The target is a cystatin domain-containing protein from Amniota. Its binding site combines a largely hydrophobic N-terminal helix with nearby loops and strands.

Target sequence: MTIYYMTILYICIHELIHGNSSSISFCKPTTTKMMPGGLSETKSATPEIQKIVDEVKPQLEKKSNEKYDHFEAVKYRTQVVAGTMYFIKVHTGGDQYVHLKVFRPLPYTNDPMELSAYQTGKTKDDELTYF

Starting binder, a minibinder of 74 residues: GIMKEEMKMEMELASPEKKIAILMGKLLKELIENAGDKKAQRKIYDKYSKEIERLFRKAHKIIQKHMKKIAAMQ

Predicted structure:
Amino acid sequence: MTIYYMTILYICIHELIHGNSSSISFCKPTTTKMMPGGLSETKSATPEIQKIVDEVKPQLEKKSNEKYDHFEAVKYRTQVVAGTMYFIKVHTGGDQYVHLKVFRPLPYTNDPMELSAYQTGKTKDDELTYF
Amino acid sequence: GIMKEEMKMEMELASPEKKIAILMGKLLKELIENAGDKKAQRKIYDKYSKEIERLFRKAHKIIQKHMKKIAAMQ
Repeated sequence: MTIYYMTILYICIHELIHGNSSSISFCKPTTTKMMPGGLSETKSATPEIQKIVDEVKPQLEKKSNEKYDHFEAVKYRTQVVAGTMYFIKVHTGGDQYVHLKVFRPLPYTNDPMELSAYQTGKTKDDELTYF
Repeated sequence: GIMKEEMKMEMELASPEKKIAILMGKLLKELIENAGDKKAQRKIYDKYSKEIERLFRKAHKIIQKHMKKIAAMQ
């Protein structure tokens, strides 16, 4: 019916064909809101989210001309958009935070995560918003 | 406002959604017809995946366009 459901179904077909059950987070039945183009509620970061931010850290450092010794994902939101868009709050030490917009492509070609946008100079209390 | 922009997005998404649904239907039917034959199923998957992903990329651009407008309203 909607692009959201079709995206999830397509990801599940890909996992079935390739026999890879380790990426089950995309295929699990969920009680979360399933609105096309909608942004999820804010959630606490997981080890999977930490892997995402670590993968895009070099992209951020190149684009921002900054180097981050501390880079800890703390909160995130998701958006299903023919792939998954992640909005992630990252603690960079002290009272300094950044918000990252990271696109996770559909798994067909094993395309890498893409840092689509970022916002620096954020605080602990700044909300994750769409940007 | 925001609800009008969401309706415009849904209207623009109708064409790629219909095309994706048709192709995914064909993909699923052929996969079921070849249950137990992984080599055939991989060929079937490869047959449909390029166009399905092209249409998903088209839908992604539509969503991003309208979500930028919605964000500007907040």

All structures and outcomes here come from computation, not from experiment. At the start, binder helix 1 lays E17, I20, M24, L27, L28 and L31 along the target helix. Binder helix 2 meets that helix through residues including Y45 and F56, then continues toward target V81 and Y130.

When Y45I and H60Y are introduced into helix 2 of the starting binder, predicted binding is greatly improved. Binder I45 still touches target H14, I17 and H18, but gives up the tyrosine's hydrogen bonds to Y10 and H14. Binder Y60 keeps the histidine's hydrogen bond to the target V81 backbone, adds one to T7, and reaches I3 and Y4. That longer reach plausibly explains the gain, although neither edit is tested alone. This variant becomes the running best.

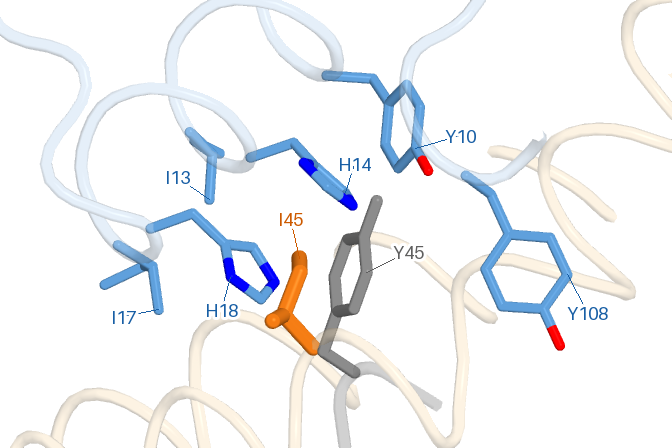
Y45I is shown with the old side chain in gray, the new one in orange, and target Y10, I13, H14, I17, H18 and Y108 in blue. Throughout, dashed lines are the polar contacts of just the one model drawn; a bond that most other predictions lack is treated as absent in the text.

Introducing Q64D increases the binder's predicted affinity. The glutamine, farther along helix 2, has no lasting partner, whereas the aspartate forms a salt bridge with target K101 and a hydrogen bond to Y130. A negative charge appears well placed beside this lysine, and the edit is carried forward.

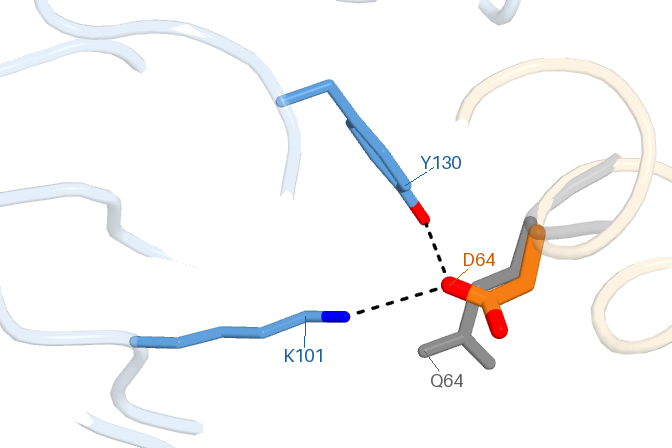
Q64D is shown with target K101 and Y130, the old binder overlaid on the new pose.

K38R, in helix 2, has a neutral influence on modelled binding. The lysine makes no consistent contact and the arginine only grazes target I17, so exchanging positive side chains at this edge changes little. The running best keeps K38.

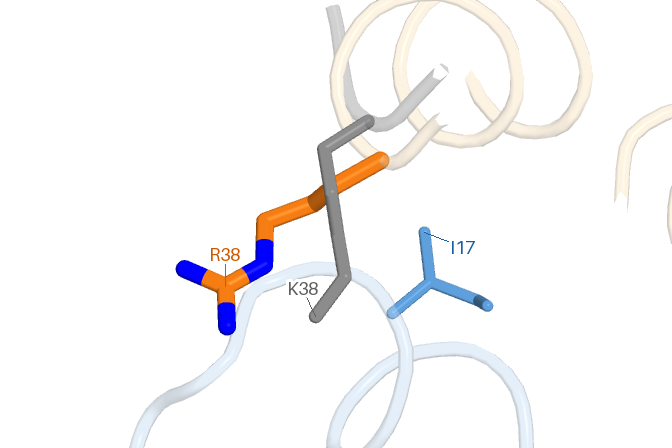
K38R is shown beside target I17.

When D64I is introduced into the running best, predicted binding is greatly weakened. Isoleucine can reproduce neither the aspartate's salt bridge with target K101 nor its hydrogen bond to Y130. The variant cannot be placed reliably on the target, so this explanation rests on chemistry alone. Binder D64 stays.

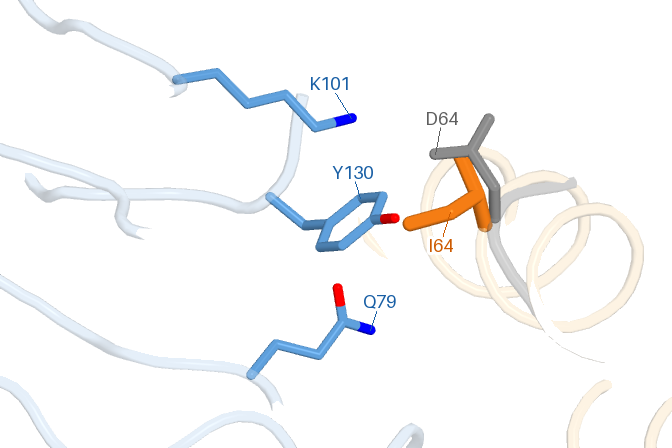
D64I is overlaid on the earlier design's pose, with target Q79, K101 and Y130.

Introducing I45F, S49M and Y60N sharply decreases predicted affinity. Binder F45 adds contact with target Y10, but M49 trades the serine's hydrogen bonds to target Y10 and H14 for contact with Y108. The short binder N60 bonds to the target A82 backbone and no longer reaches T7. The changes at 49 and 60 could each be costly, and none of the edits is kept.

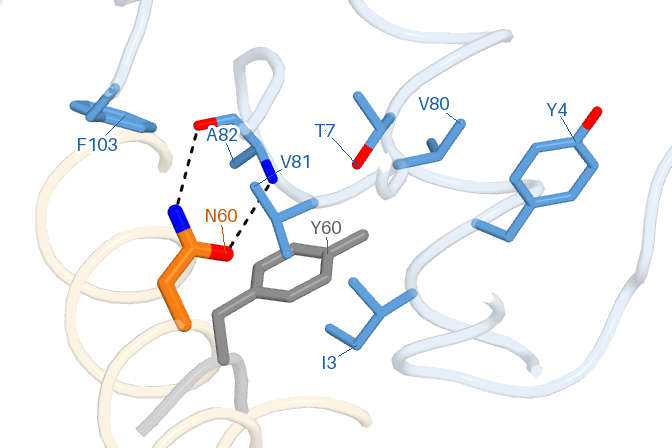
Y60N is shown among target residues including T7, V80, V81 and A82.

Together, I52Y and D64F strongly disfavor modelled binding. In the running best, binder I52 rests against target Y10 and binder D64 pairs with target K101. The variant has no dependable pose and is set aside. Loss of the charge would fit the result for D64I, although the added bulk at 52 may also matter.

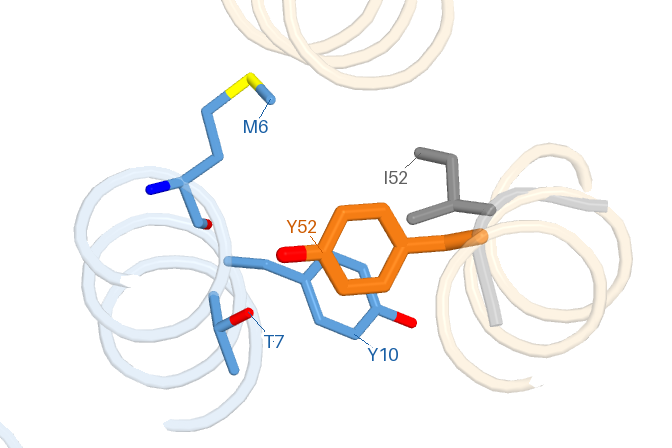
I52Y is overlaid on the earlier design's pose, with target M6, T7 and Y10.

When I45N and I52M are introduced, predicted binding is weakened. Binder M52 touches target Y10 just as isoleucine does, but N45 retains only target I17, losing I13 and H14. A small polar amide probably covers this largely hydrophobic patch less well, though its effect is not isolated. Both edits are dropped.

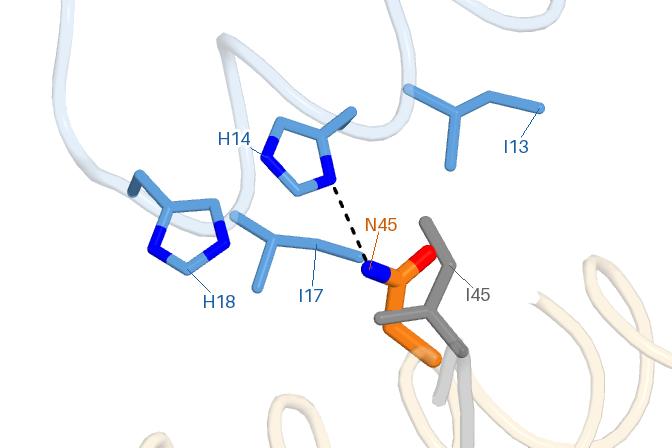
I45N is shown with target I13, H14, I17 and H18.

Introducing M24V and E53Y decreases computed affinity. On helix 1, methionine lies against target L9 and Y10, while the shorter valine hardly reaches L9. On helix 2, tyrosine gains contact with target L106 but lacks the glutamate's hydrogen bonds to Y10 and Y108. Either loss could contribute, and the running best stands.

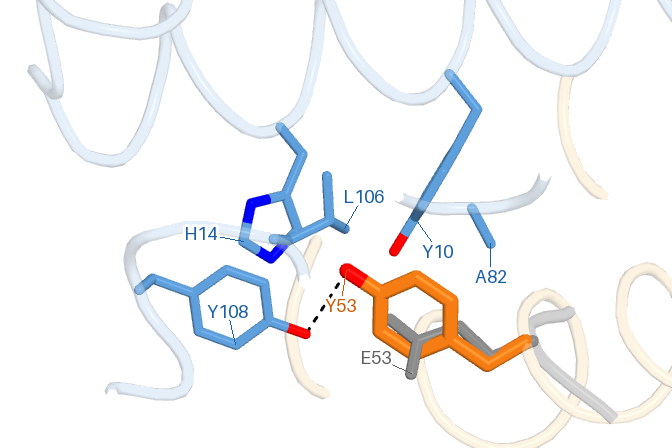
E53Y is shown with target residues including Y10, L106 and Y108.

The combination of I45V, F56G and M67F strongly disfavors predicted binding. Binder F56 spans target I3, M6, T7 and Y10, and glycine gives up all of this packing while probably loosening helix 2. Binder V45 also loses target I13, and binder F67 loses target P36 and L39, so the missing ring is only the likeliest cause. The variant is discarded.

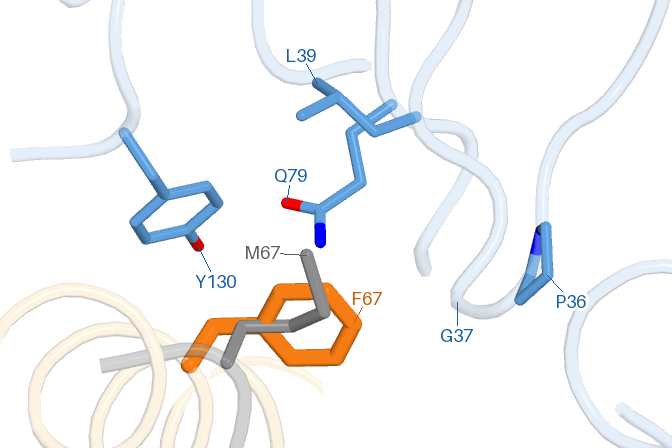
M67F is shown with target P36, G37, L39, Q79 and Y130.

When I45K is introduced into the running best, modelled binding is weakened. Lysine gains a hydrogen bond to target H18 but loses contact with I13. The new bond apparently does not repay the cost of putting a charge on this hydrophobic stretch, and the edit is not kept.

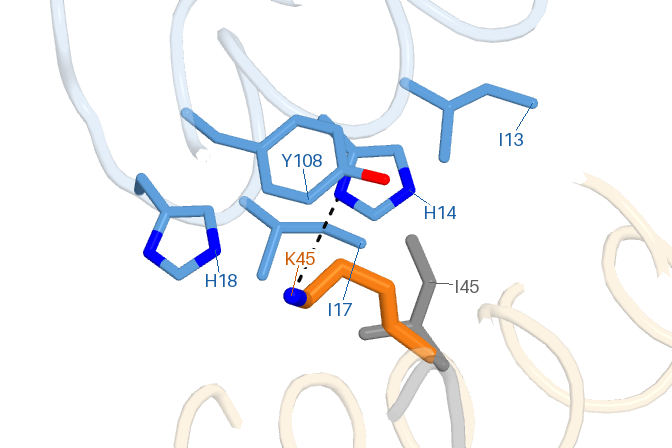
I45K is shown with target I13, H14, I17, H18 and Y108.

Introducing Y60R leaves predicted affinity essentially unchanged. Arginine gives up the tyrosine's hydrogen bond to target T7, but lies against V81 and F103 and bonds to the A82 backbone. The T7 bond thus seems replaceable when a large side chain finds other contacts. The running best retains Y60.

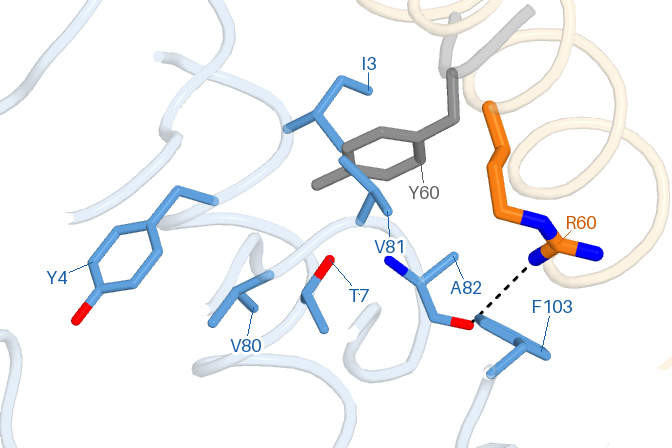
Y60R is shown among target residues including T7, V81, A82 and F103.

Together, I45Y, I63H and K68Q strongly favor modelled binding. The restored binder Y45 hydrogen-bonds to target Y10 and H14 while covering I13, I17 and H18. Where binder I63 only skims the surface, H63 bonds to target Y4 and sits against G37 and Y130. Binder Q68 keeps contact with target Y130 and F131 while removing a positive charge near K101, presumably easing repulsion. Their separate contributions are unknown, and all three enter the running best.

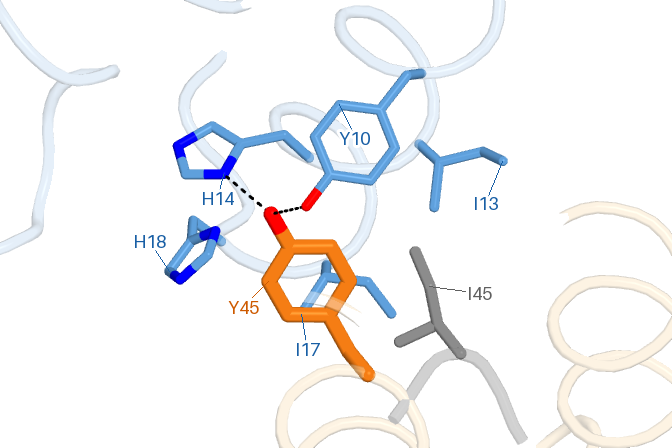
I45Y is shown with target Y10, I13, H14, I17 and H18.

When L31W is introduced into helix 1, predicted binding is greatly weakened. Both side chains touch target I17, so the local contacts do not explain the drop. Elsewhere, binder Y45 loses target I13 and binder R57 loses target F103, suggesting that the bulky indole shifts the fit. The leucine stays.

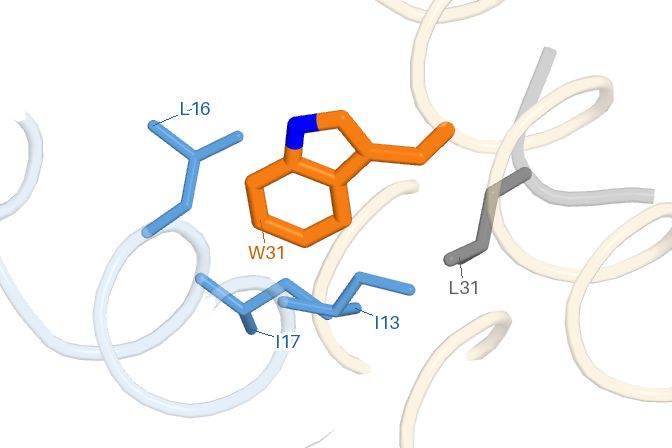
L31W is shown with target I13, L16 and I17.

Introducing Y45F and S49K decreases predicted affinity. Phenylalanine covers the same residues as tyrosine but, lacking the hydroxyl, cannot hydrogen-bond to target Y10 and H14. Binder K49 replaces a glancing contact with target Y10 by a salt bridge with D111. The result suggests that the hydroxyl is useful, though the lysine may carry its own cost. Neither edit is retained.

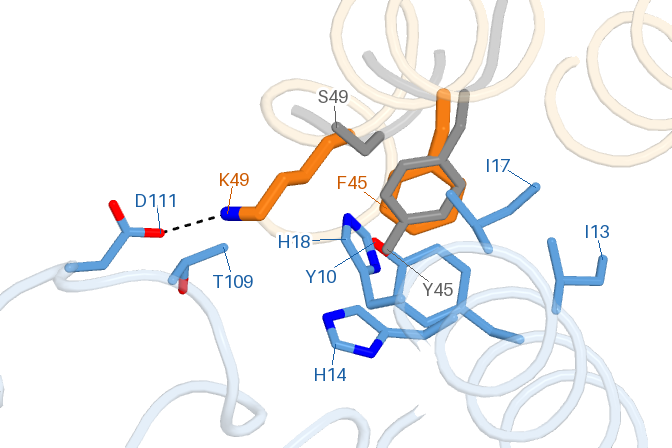
Y45F and S49K are shown with target residues including Y10, H14, T109 and D111.

The combination of E17V, K38L and Q41Y disfavors computed binding. On helix 1, valine loses the glutamate's hydrogen bond to the target I3 backbone and its contact with M6. Binder positions 38 and 41 scarcely meet the target before or after, making position 17 the likeliest source of the decline. The running best is unchanged.

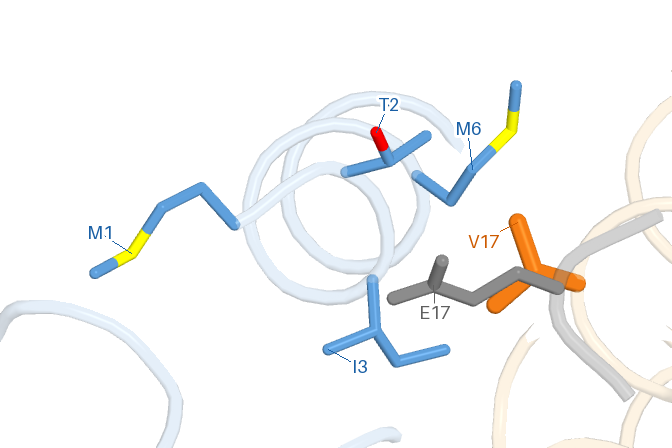
E17V is shown with target M1, T2, I3 and M6.

When Y60D is introduced, predicted binding is greatly weakened. Aspartate touches target V81 and bonds to the A82 backbone, but loses the tyrosine's contacts with I3, T7 and G37. Set beside the asparagine and arginine variants, this suggests that the position needs a large side chain, and the negative charge may add a penalty. The tyrosine stays.

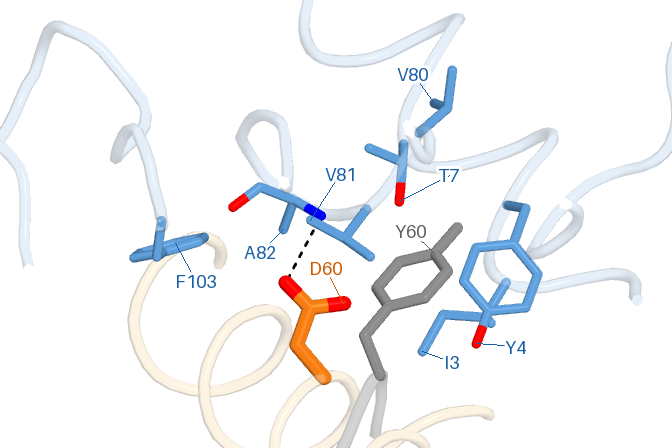
Y60D is shown among target residues including I3, T7, V81 and A82.

Introducing I20L into helix 1 leaves expected affinity about the same. Both isomers rest against target M6, which seems to accept either shape, and the edit is not adopted.

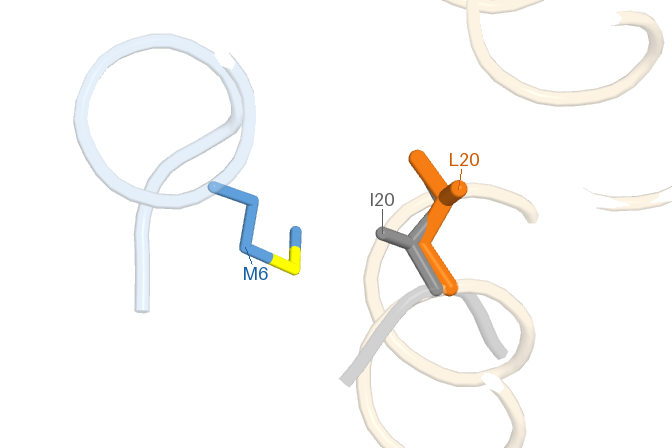
I20L is shown beside target M6.

The best design overall is the variant made by I45Y, I63H and K68Q. Because position 45 returns to tyrosine, it differs from the start by H60Y, I63H, Q64D and K68Q. It is predicted to bind far better than the starting binder, and its interface is modelled with confidence.

Final sequence: GIMKEEMKMEMELASPEKKIAILMGKLLKELIENAGDKKAQRKIYDKYSKEIERLFRKAYKIHDKHMQKIAAMQ

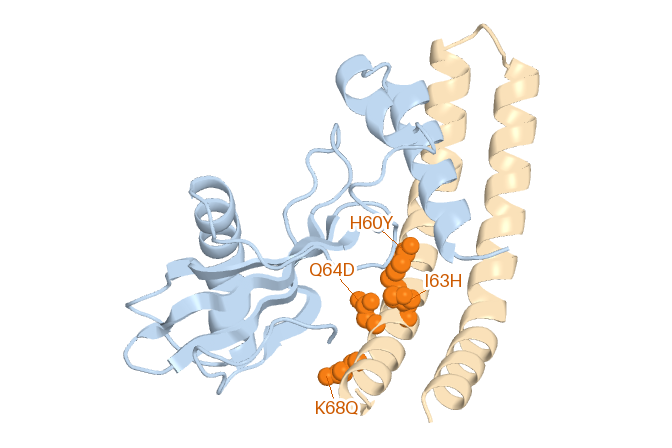
The final complex is shown with the target in pale blue, the binder in pale orange, and the side chains changed by H60Y, I63H, Q64D and K68Q as orange spheres.

Along the target helix, the predictions favor a hydrophobic binder face with well-placed hydrogen bonds. This means isoleucine or leucine at 20, leucine at 31, and tyrosine at 45 opposite target Y10 and H14. Variants with several edits also support keeping binder M24 and F56 for packing, and E17 and E53 for hydrogen bonding.

Toward the target's loops and strands, the predictions favor a large side chain at binder position 60, tyrosine or arginine, and aspartate at 64 opposite target K101. Histidine at 63 and neutral glutamine at 68 are favored as part of a set with Y45. The clearest choices to avoid in the binder are tryptophan at 31, lysine at 45, short polar residues at 60 and hydrophobic residues at 64.